Student: The target is bacterial coenzyme PQQ synthesis protein D (PqqD): MSKLNSLAISENGFIFKPSTGESFTTNEIGLLIISFLKQGKTADEIINEITKEFDVDAISAGRDLYEYLDFLKREKMLD

The starting minibinder is: NANEAQKNKPSLQRVEVEDVKDQPEKKEEIARLLRKVKKLYREIEKLPLDSEEAKRKYAEIERLAFEIGNVVDEAIAEQ

Structure prediction before any mutation:
């Protein structure tokens, strides 16, 4: 669980990647997703949690989750 | 409706250092804080995973990331 643990993440949505010096911003639901990934939750578990906390259906939450995961992988924040 | 949809969709956006180039004082403060984060990250690489010292250094990195985020937010708001 690898690259997520190397990130400097703040509760105001700021993300710093120490290995490259790059900075990013994310929103509240993005922070929640990263938190669940650090806990080892599966994609299905994360989708369920998103639908409980936010006004979004499971199909949309799933599509948005995988898109967000792809961004994290492209930025070398996930394996 | 549109604002609500954006809140319910995770986002990840890169922040460029050039976004604060017109404020040399804030740019210098961000650079100083980033150097502290990089130093802590390098020290953690030499430590056992899960060690108490590593945990304290990760906590300090999170505190610094929050501070950097605040300085960036202030710089953007003042432009």
């Amino acid at each position: 669980m690898s690259k997520l643990n190397s990130l400097a993440i703040s509760e105001n949505g700021f993300i710093f990647k120490p290995s490259t010096g790059e900075s990013f911003t994310t929103n509240e639901i993005g922070l929640l997703i990263i938190s669940f990934l650090k806990q080892g939750k599966t994609a299905d578990e994360i989708i369920n949690e998103i639908t409980k906390e936010f006004d979004v259906d499971a199909i949309s939450a799933g599509r948005d989750l995988y898109e967000y995961l792809d961004f994290l992988k492209r930025e070398k924040m996930l394996d | 409706n549109a604002n609500e949809a954006q809140k319910n969709k995770p986002s990840l956006q890169r922040v460029e250092v050039e976004d604060v180039k017109d404020q040399p004082e804030k740019k210098e403060e961000i650079a100083r804080l980033l150097r502290k984060v990089k130093k802590l990250y390098r020290e953690i690489e030499k430590l056992p995973l899960d060690s108490e010292e590593a945990k304290r250094k990760y906590a300090e990195i999170e505190r610094l990331a929050f501070e950097i985020g605040n300085v960036v937010d202030e710089a953007i708001a003042e432009q």

Tutor: All structures and outcomes here are computed predictions about the binding interface, not measurements.

Student: In a binder loop, K9 forms salt bridges with target D64 and E67, and P10 rests against target I29, I33, D64 and Y68. Should I expect K9A with P10Y to boost binding?

Tutor: No, expect a decline. This candidate has no reliable pose, so its contacts are unknown. Losing the charge or proline's rigidity may be responsible. The starting design remains our reference.

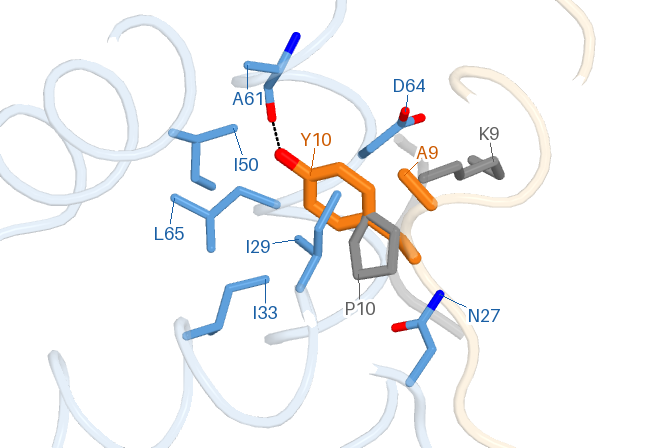
K9A and P10Y near target N27, I29 and D64, with old side chains gray, new ones orange and target residues blue. The close-ups each come from a single predicted structure, whose polar contacts are dashed; a bond that most other predictions lack is treated as absent in the text.

Student: Binder loop residue K7 grazes target N27, I29 and F54, while I61 in helix 3 grazes target A8. Does binding get worse or better with K7N and I61V?

Tutor: Most likely neither, by prediction, so the reference stays. N7 has no lasting contact, and V61 settles against target A8. Both positions seem peripheral.

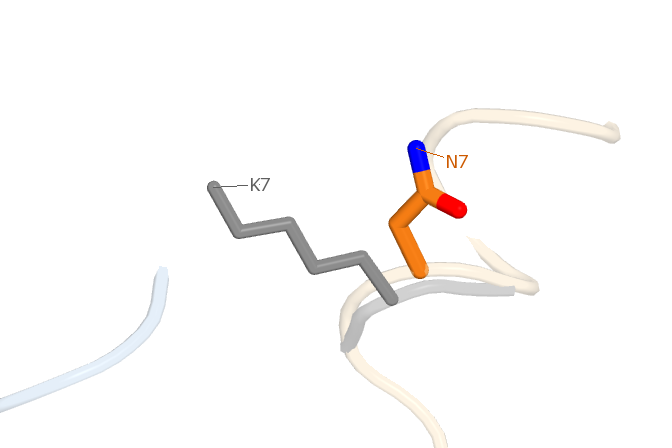
K7N, with no target residue near enough to draw.

Student: Binder strand residue L12 meets target F24, Y68 and F71, and I68 in helix 3 meets target F14. What's the verdict on L12M with I68W?

Tutor: Neutral: predicted binding is unchanged, and neither edit is kept. M12 adds target I15 and T26, while W68 moves to target F16 and S23. One hydrophobic arrangement apparently replaces a comparable one.

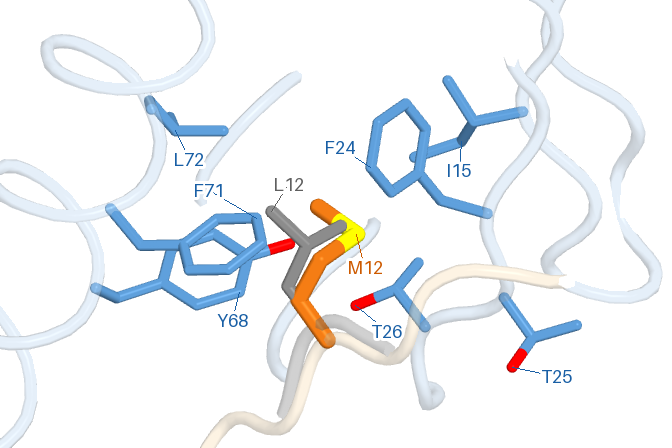
L12M among target I15, F24, Y68 and F71.

Student: On the binder's strand, R14 pairs with target E22 and E75 and leans on F24. Binder Y58, in helix 3, has no stable contact. Should I expect a boost from R14K with Y58A?

Tutor: No, expect no change, and the reference stands. Lysine keeps the same partners, suggesting that either positive side chain suits these glutamates.

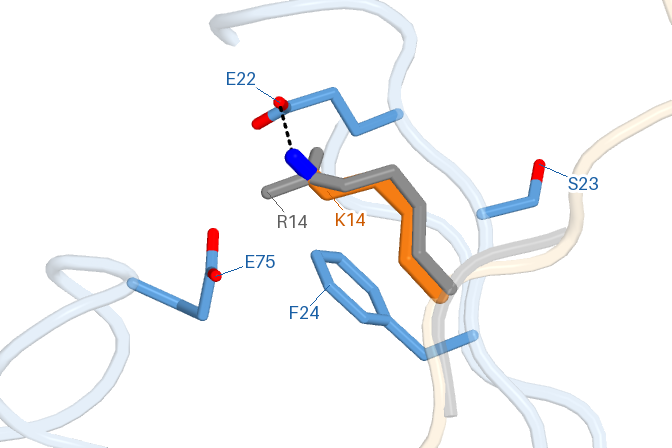
R14K beside target E22, F24 and E75.

Student: Binder loop residue S11 hydrogen-bonds through its backbone to target T26 and N27, and L12 lies against target F24, Y68 and F71. Is binding worse or better with S11L and L12H?

Tutor: Better, the predictions say, and this candidate becomes the reference. L11 nestles against target I29, D64, E67 and Y68. H12 keeps target Y68 and F71 and hydrogen-bonds to E67. The pose shifts, with binder K9 trading its salt bridges for hydrogen bonds to the target backbone at N12 and T26. Added burial and polar pairing may both help, but their shares can't be separated.

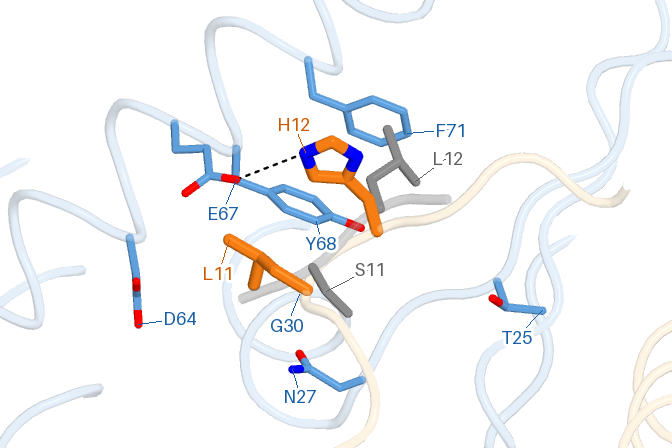
S11L and L12H near target D64, E67, Y68 and F71.

Student: Binder H12 now bonds to target E67, and G69 in helix 3 brushes target N12 and F14. What's the verdict on H12N with G69E?

Tutor: Unfavourable, with much weaker predicted binding, so both are dropped. No dependable pose emerges. Asparagine may miss the ring's packing, or glutamate may not fit where glycine does.

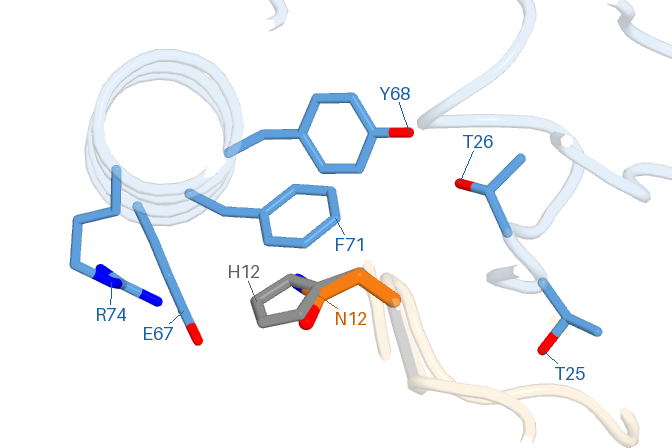
H12N near target E67, Y68 and F71.

Student: Binder L11 sits against target I29, D64, E67 and Y68, and F66 in helix 3 covers target S10, E11 and N12. Should I expect L11F with F66Y to boost binding?

Tutor: No, expect a decline, leaving the reference in place. F11 also reaches target G30 and I33, while Y66 loses target E11. The ring at binder position 11 may crowd its site, though either edit could be responsible.

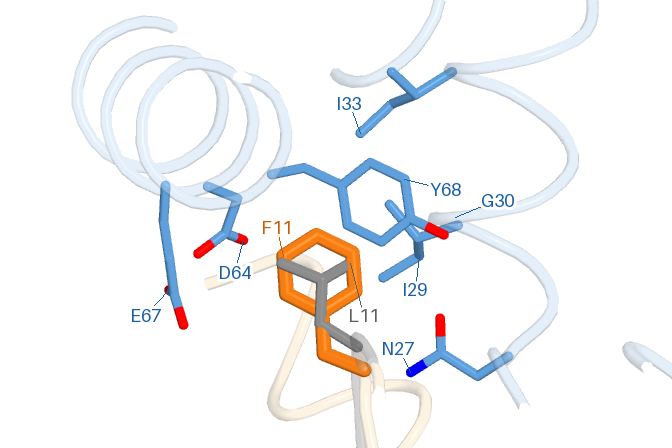
L11F among target I29, G30, I33 and Y68.

Student: Binder K9 bonds to the backbone of target N12 and T26, and D73 in helix 3 skims target N12. Does K9R with D73R make binding worse or better?

Tutor: Worse, as modelled, so neither stays. R9 loses both bonds but holds target N27, and R73 remains marginal. Arginine's broad tip may fit poorly where lysine's compact amine reaches the backbone.

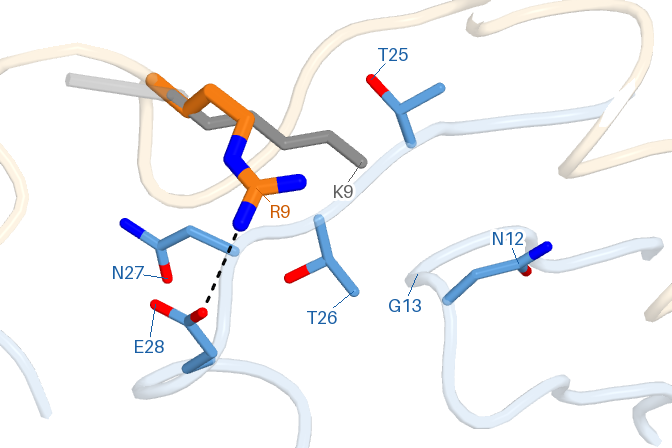
K9R near target N12, T26 and N27.

Student: Binder R14 bridges to target E22 and E75, and its loop neighbour V15 pairs backbones with target S23 and touches F24. What's the verdict on R14S with V15Q?

Tutor: Strongly unfavourable for predicted binding, so the reference holds. Both new residues only brush the target, and the pose shifts. Losing the salt bridges and backbone pairing together probably loosens the strand.

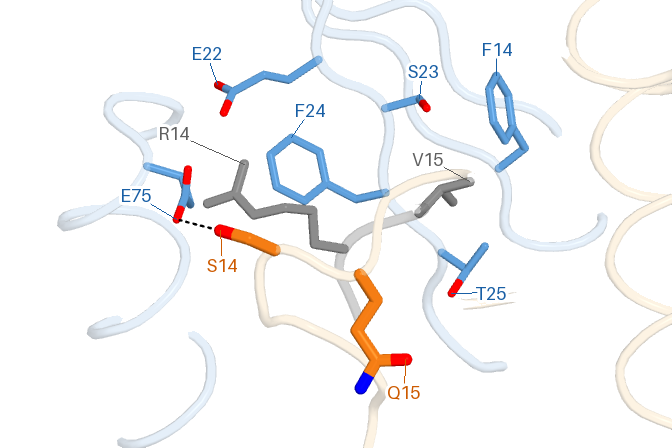
R14S and V15Q near target E22, S23, F24 and E75.

Student: Binder Q6 in helix 1 has no lasting contact, and E62 in helix 3 grazes target I9 and S10. Is binding worse or better with Q6M and E62D?

Tutor: Neither is expected, and the reference stays. M6 reaches target I29 and F54, while D62 makes no stable contact. Binder Y41 loses a hydrogen bond to target S6, perhaps offsetting the new packing.

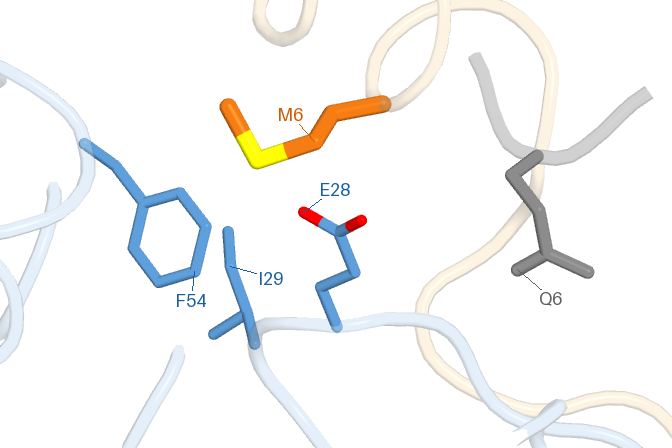
Q6M near target E28, I29 and F54, with the old binder laid onto the new pose.

Student: Neither binder N3 in helix 1 nor I76 in helix 3 touches the target consistently. Should I expect N3V with I76L to boost binding?

Tutor: Yes, a boost is predicted, making this the reference. V3 rests on target I29 and D64, whereas L76 only skims target T25. Covering more of the hydrophobic surface around target I29 plausibly helps, though neither edit is tested alone.

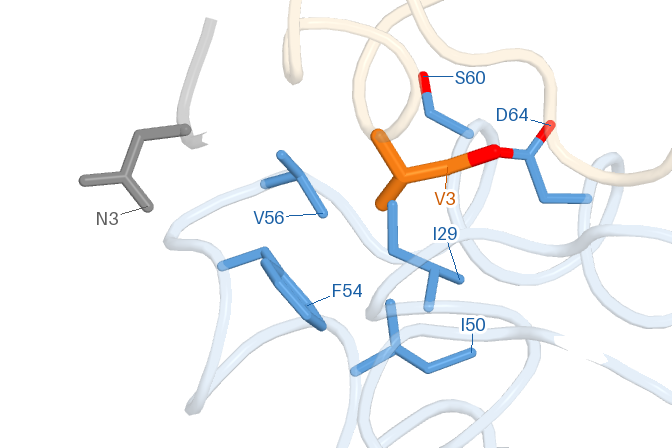
N3V near target I29, F54 and D64, with the old binder laid onto the new pose.

Student: Binder Q6 now grazes target E28, and L11 occupies the site between target I29 and Y68. What's the verdict on Q6Y with L11A?

Tutor: Unfavourable, with far weaker computed binding, so both are discarded. Y6 meets target I29, F54 and V56 and hydrogen-bonds to D64, but A11 makes only backbone bonds. The tyrosine apparently can't compensate for leucine's lost packing.

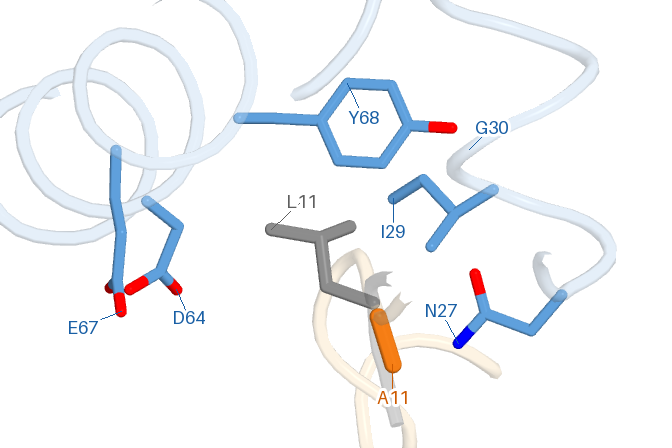
L11A near target I29, D64, E67 and Y68.

Student: Binder V3 touches target I29 and D64, while H12 bonds to target E67 beside Y68 and F71. Does binding get worse or better with V3D and H12F?

Tutor: Worse, by prediction, and the reference stands. D3 loses those contacts, possibly repelled by target D64. F12 keeps the aromatic packing but cannot offer histidine's hydrogen bond.

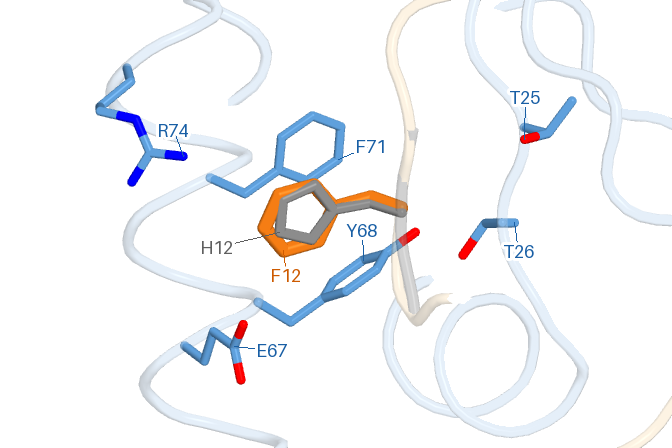
H12F beside target E67, Y68 and F71.

Student: Binder E4 in helix 1 has no regular partner, and L11 lies against target I29, D64, E67 and Y68. Should I expect a boost from E4R with L11F?

Tutor: No, expect a steep decline, so neither is kept. R4 stays unengaged, and F11 gains target G30 and I33 but loses E67. Poor ring fit is again plausible, although the charge reversal could also matter.

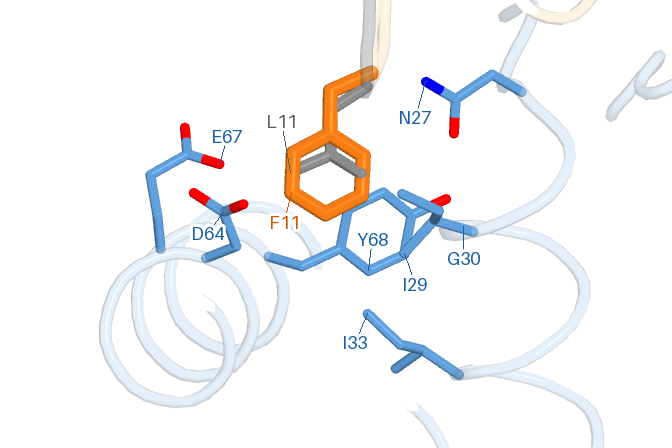
L11F near target G30, I33, E67 and Y68.

Student: In binder helix 2, L34 contacts target F14 and F16, while binder F66 covers target S10 through N12. Is binding worse or better with L34T and F66Y?

Tutor: Worse, the models suggest, so the reference remains. T34 trades target F14 for P18, and Y66 loses target E11 and its backbone bond to target N12. Small, polar threonine probably covers the aromatic patch less well.

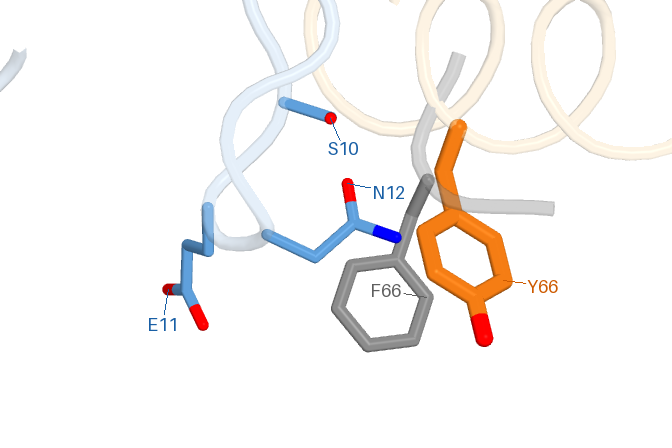
F66Y beside target S10, E11 and N12.

Student: Binder K38 in helix 2 leans on target F16, and L11 sits between target I29 and Y68. What's the verdict on L11F with K38L?

Tutor: Unfavourable, with much weaker predicted binding, and both are dropped. L38 retains target F16, while F11 again reaches target G30 and I33 and loses E67. L11F has now fared poorly with different companions, which points toward the ring's bulk.

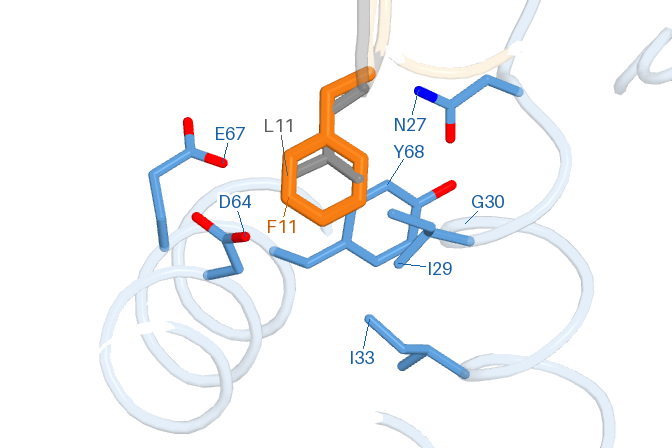
L11F among target I29, G30, I33 and D64.

Student: Binder D73 brushes target N12 and T25, and L11 has its usual partners, target I29, D64, E67 and Y68. Should I expect L11I with D73A to boost binding?

Tutor: No, expect a large decline, with the reference unchanged. I11 gains a backbone bond with target N27 but loses D64 and E67, and A73 has no lasting contact. Isoleucine branches nearer the backbone, so shape may matter as much as size.

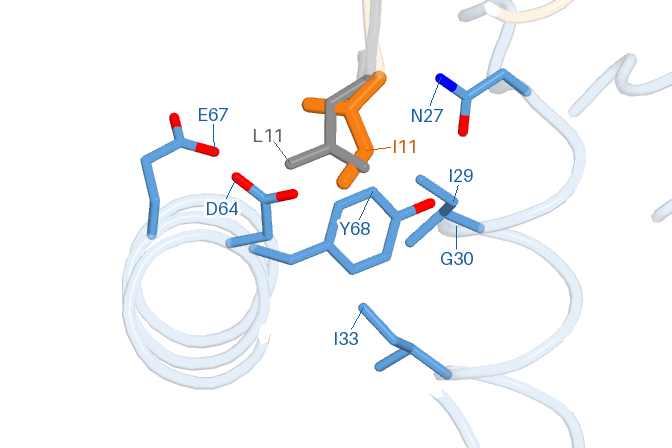
L11I near target N27, I29, D64 and E67.

Student: Binder loop residue V20 and helix residue E62 both lack stable target contacts here. Does V20F with E62D make binding worse or better?

Tutor: Much better, by prediction, and this becomes the reference. Neither new residue engages the target consistently, so the contacts don't explain the gain.

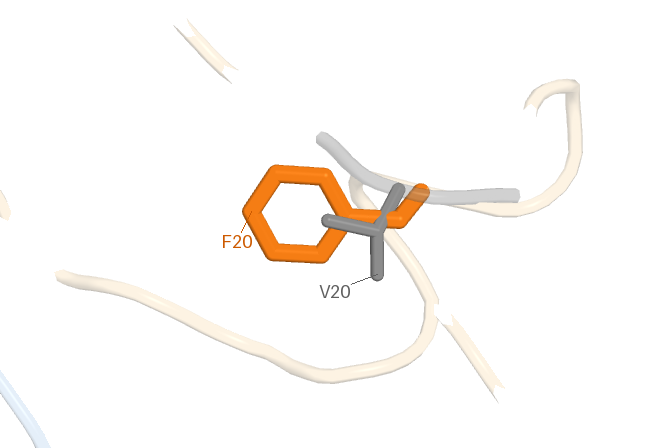
V20F, with no target residue near enough to draw.

Student: Binder strand residue Q13 pairs backbones with target T25, and F66 touches target S10 and N12. What's the verdict on Q13R with F66Y?

Tutor: Neutral: predicted binding is unchanged, so the reference stays. Both keep their contacts, presumably because backbone pairing tolerates the new side chain and tyrosine preserves the ring.

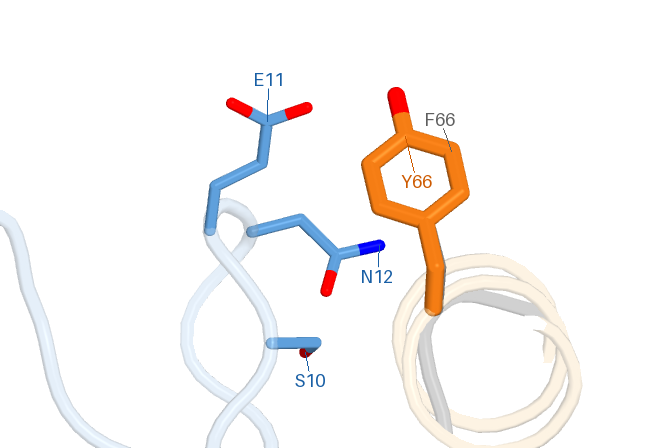
F66Y near target S10, E11 and N12.

Student: Which candidate ranks best overall?

Tutor: The one carrying N3V, S11L, L12H, V20F, E62D and I76L, which has a confidently modelled interface and is predicted to bind far better than the start: NAVEAQKNKPLHQRVEVEDFKDQPEKKEEIARLLRKVKKLYREIEKLPLDSEEAKRKYAEIDRLAFEIGNVVDEALAEQ

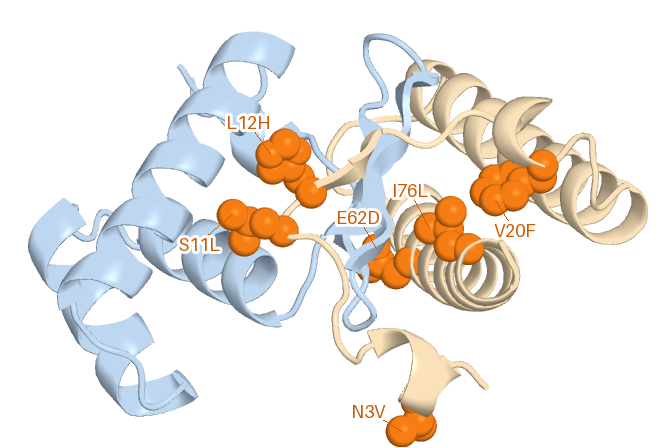
The whole final complex, with the target pale blue, the binder pale orange and side chains that differ from the start as orange spheres.

Student: What does this target want from a binder?

Tutor: The predictions favour a binder strand and adjoining loop that pair backbones with target S23 and T25, supported by well-fitted side chains. Binder position 11 prefers leucine against target I29 and Y68. Histidine at 12 combines aromatic packing with a hydrogen bond to target E67. Lysine at 9 reaches the target backbone, and arginine or lysine at 14 meets target E22 and E75.

On the binder's helices, L34, V37, K38, Y41 and I68 cover the hydrophobic patch around target F14 and F16, while an aromatic ring at 66 and polar N70 meet target N12. The pairs N3V with I76L and V20F with E62D are also favoured, the latter for unexplained reasons.

Although the edits come in pairs, the predictions argue against alanine, isoleucine or phenylalanine at binder position 11, against losing the charge at 14 along with valine at 15, and against polar replacements at 3 or 34. They favour side chains that fit their sites over ones that simply touch more of the target.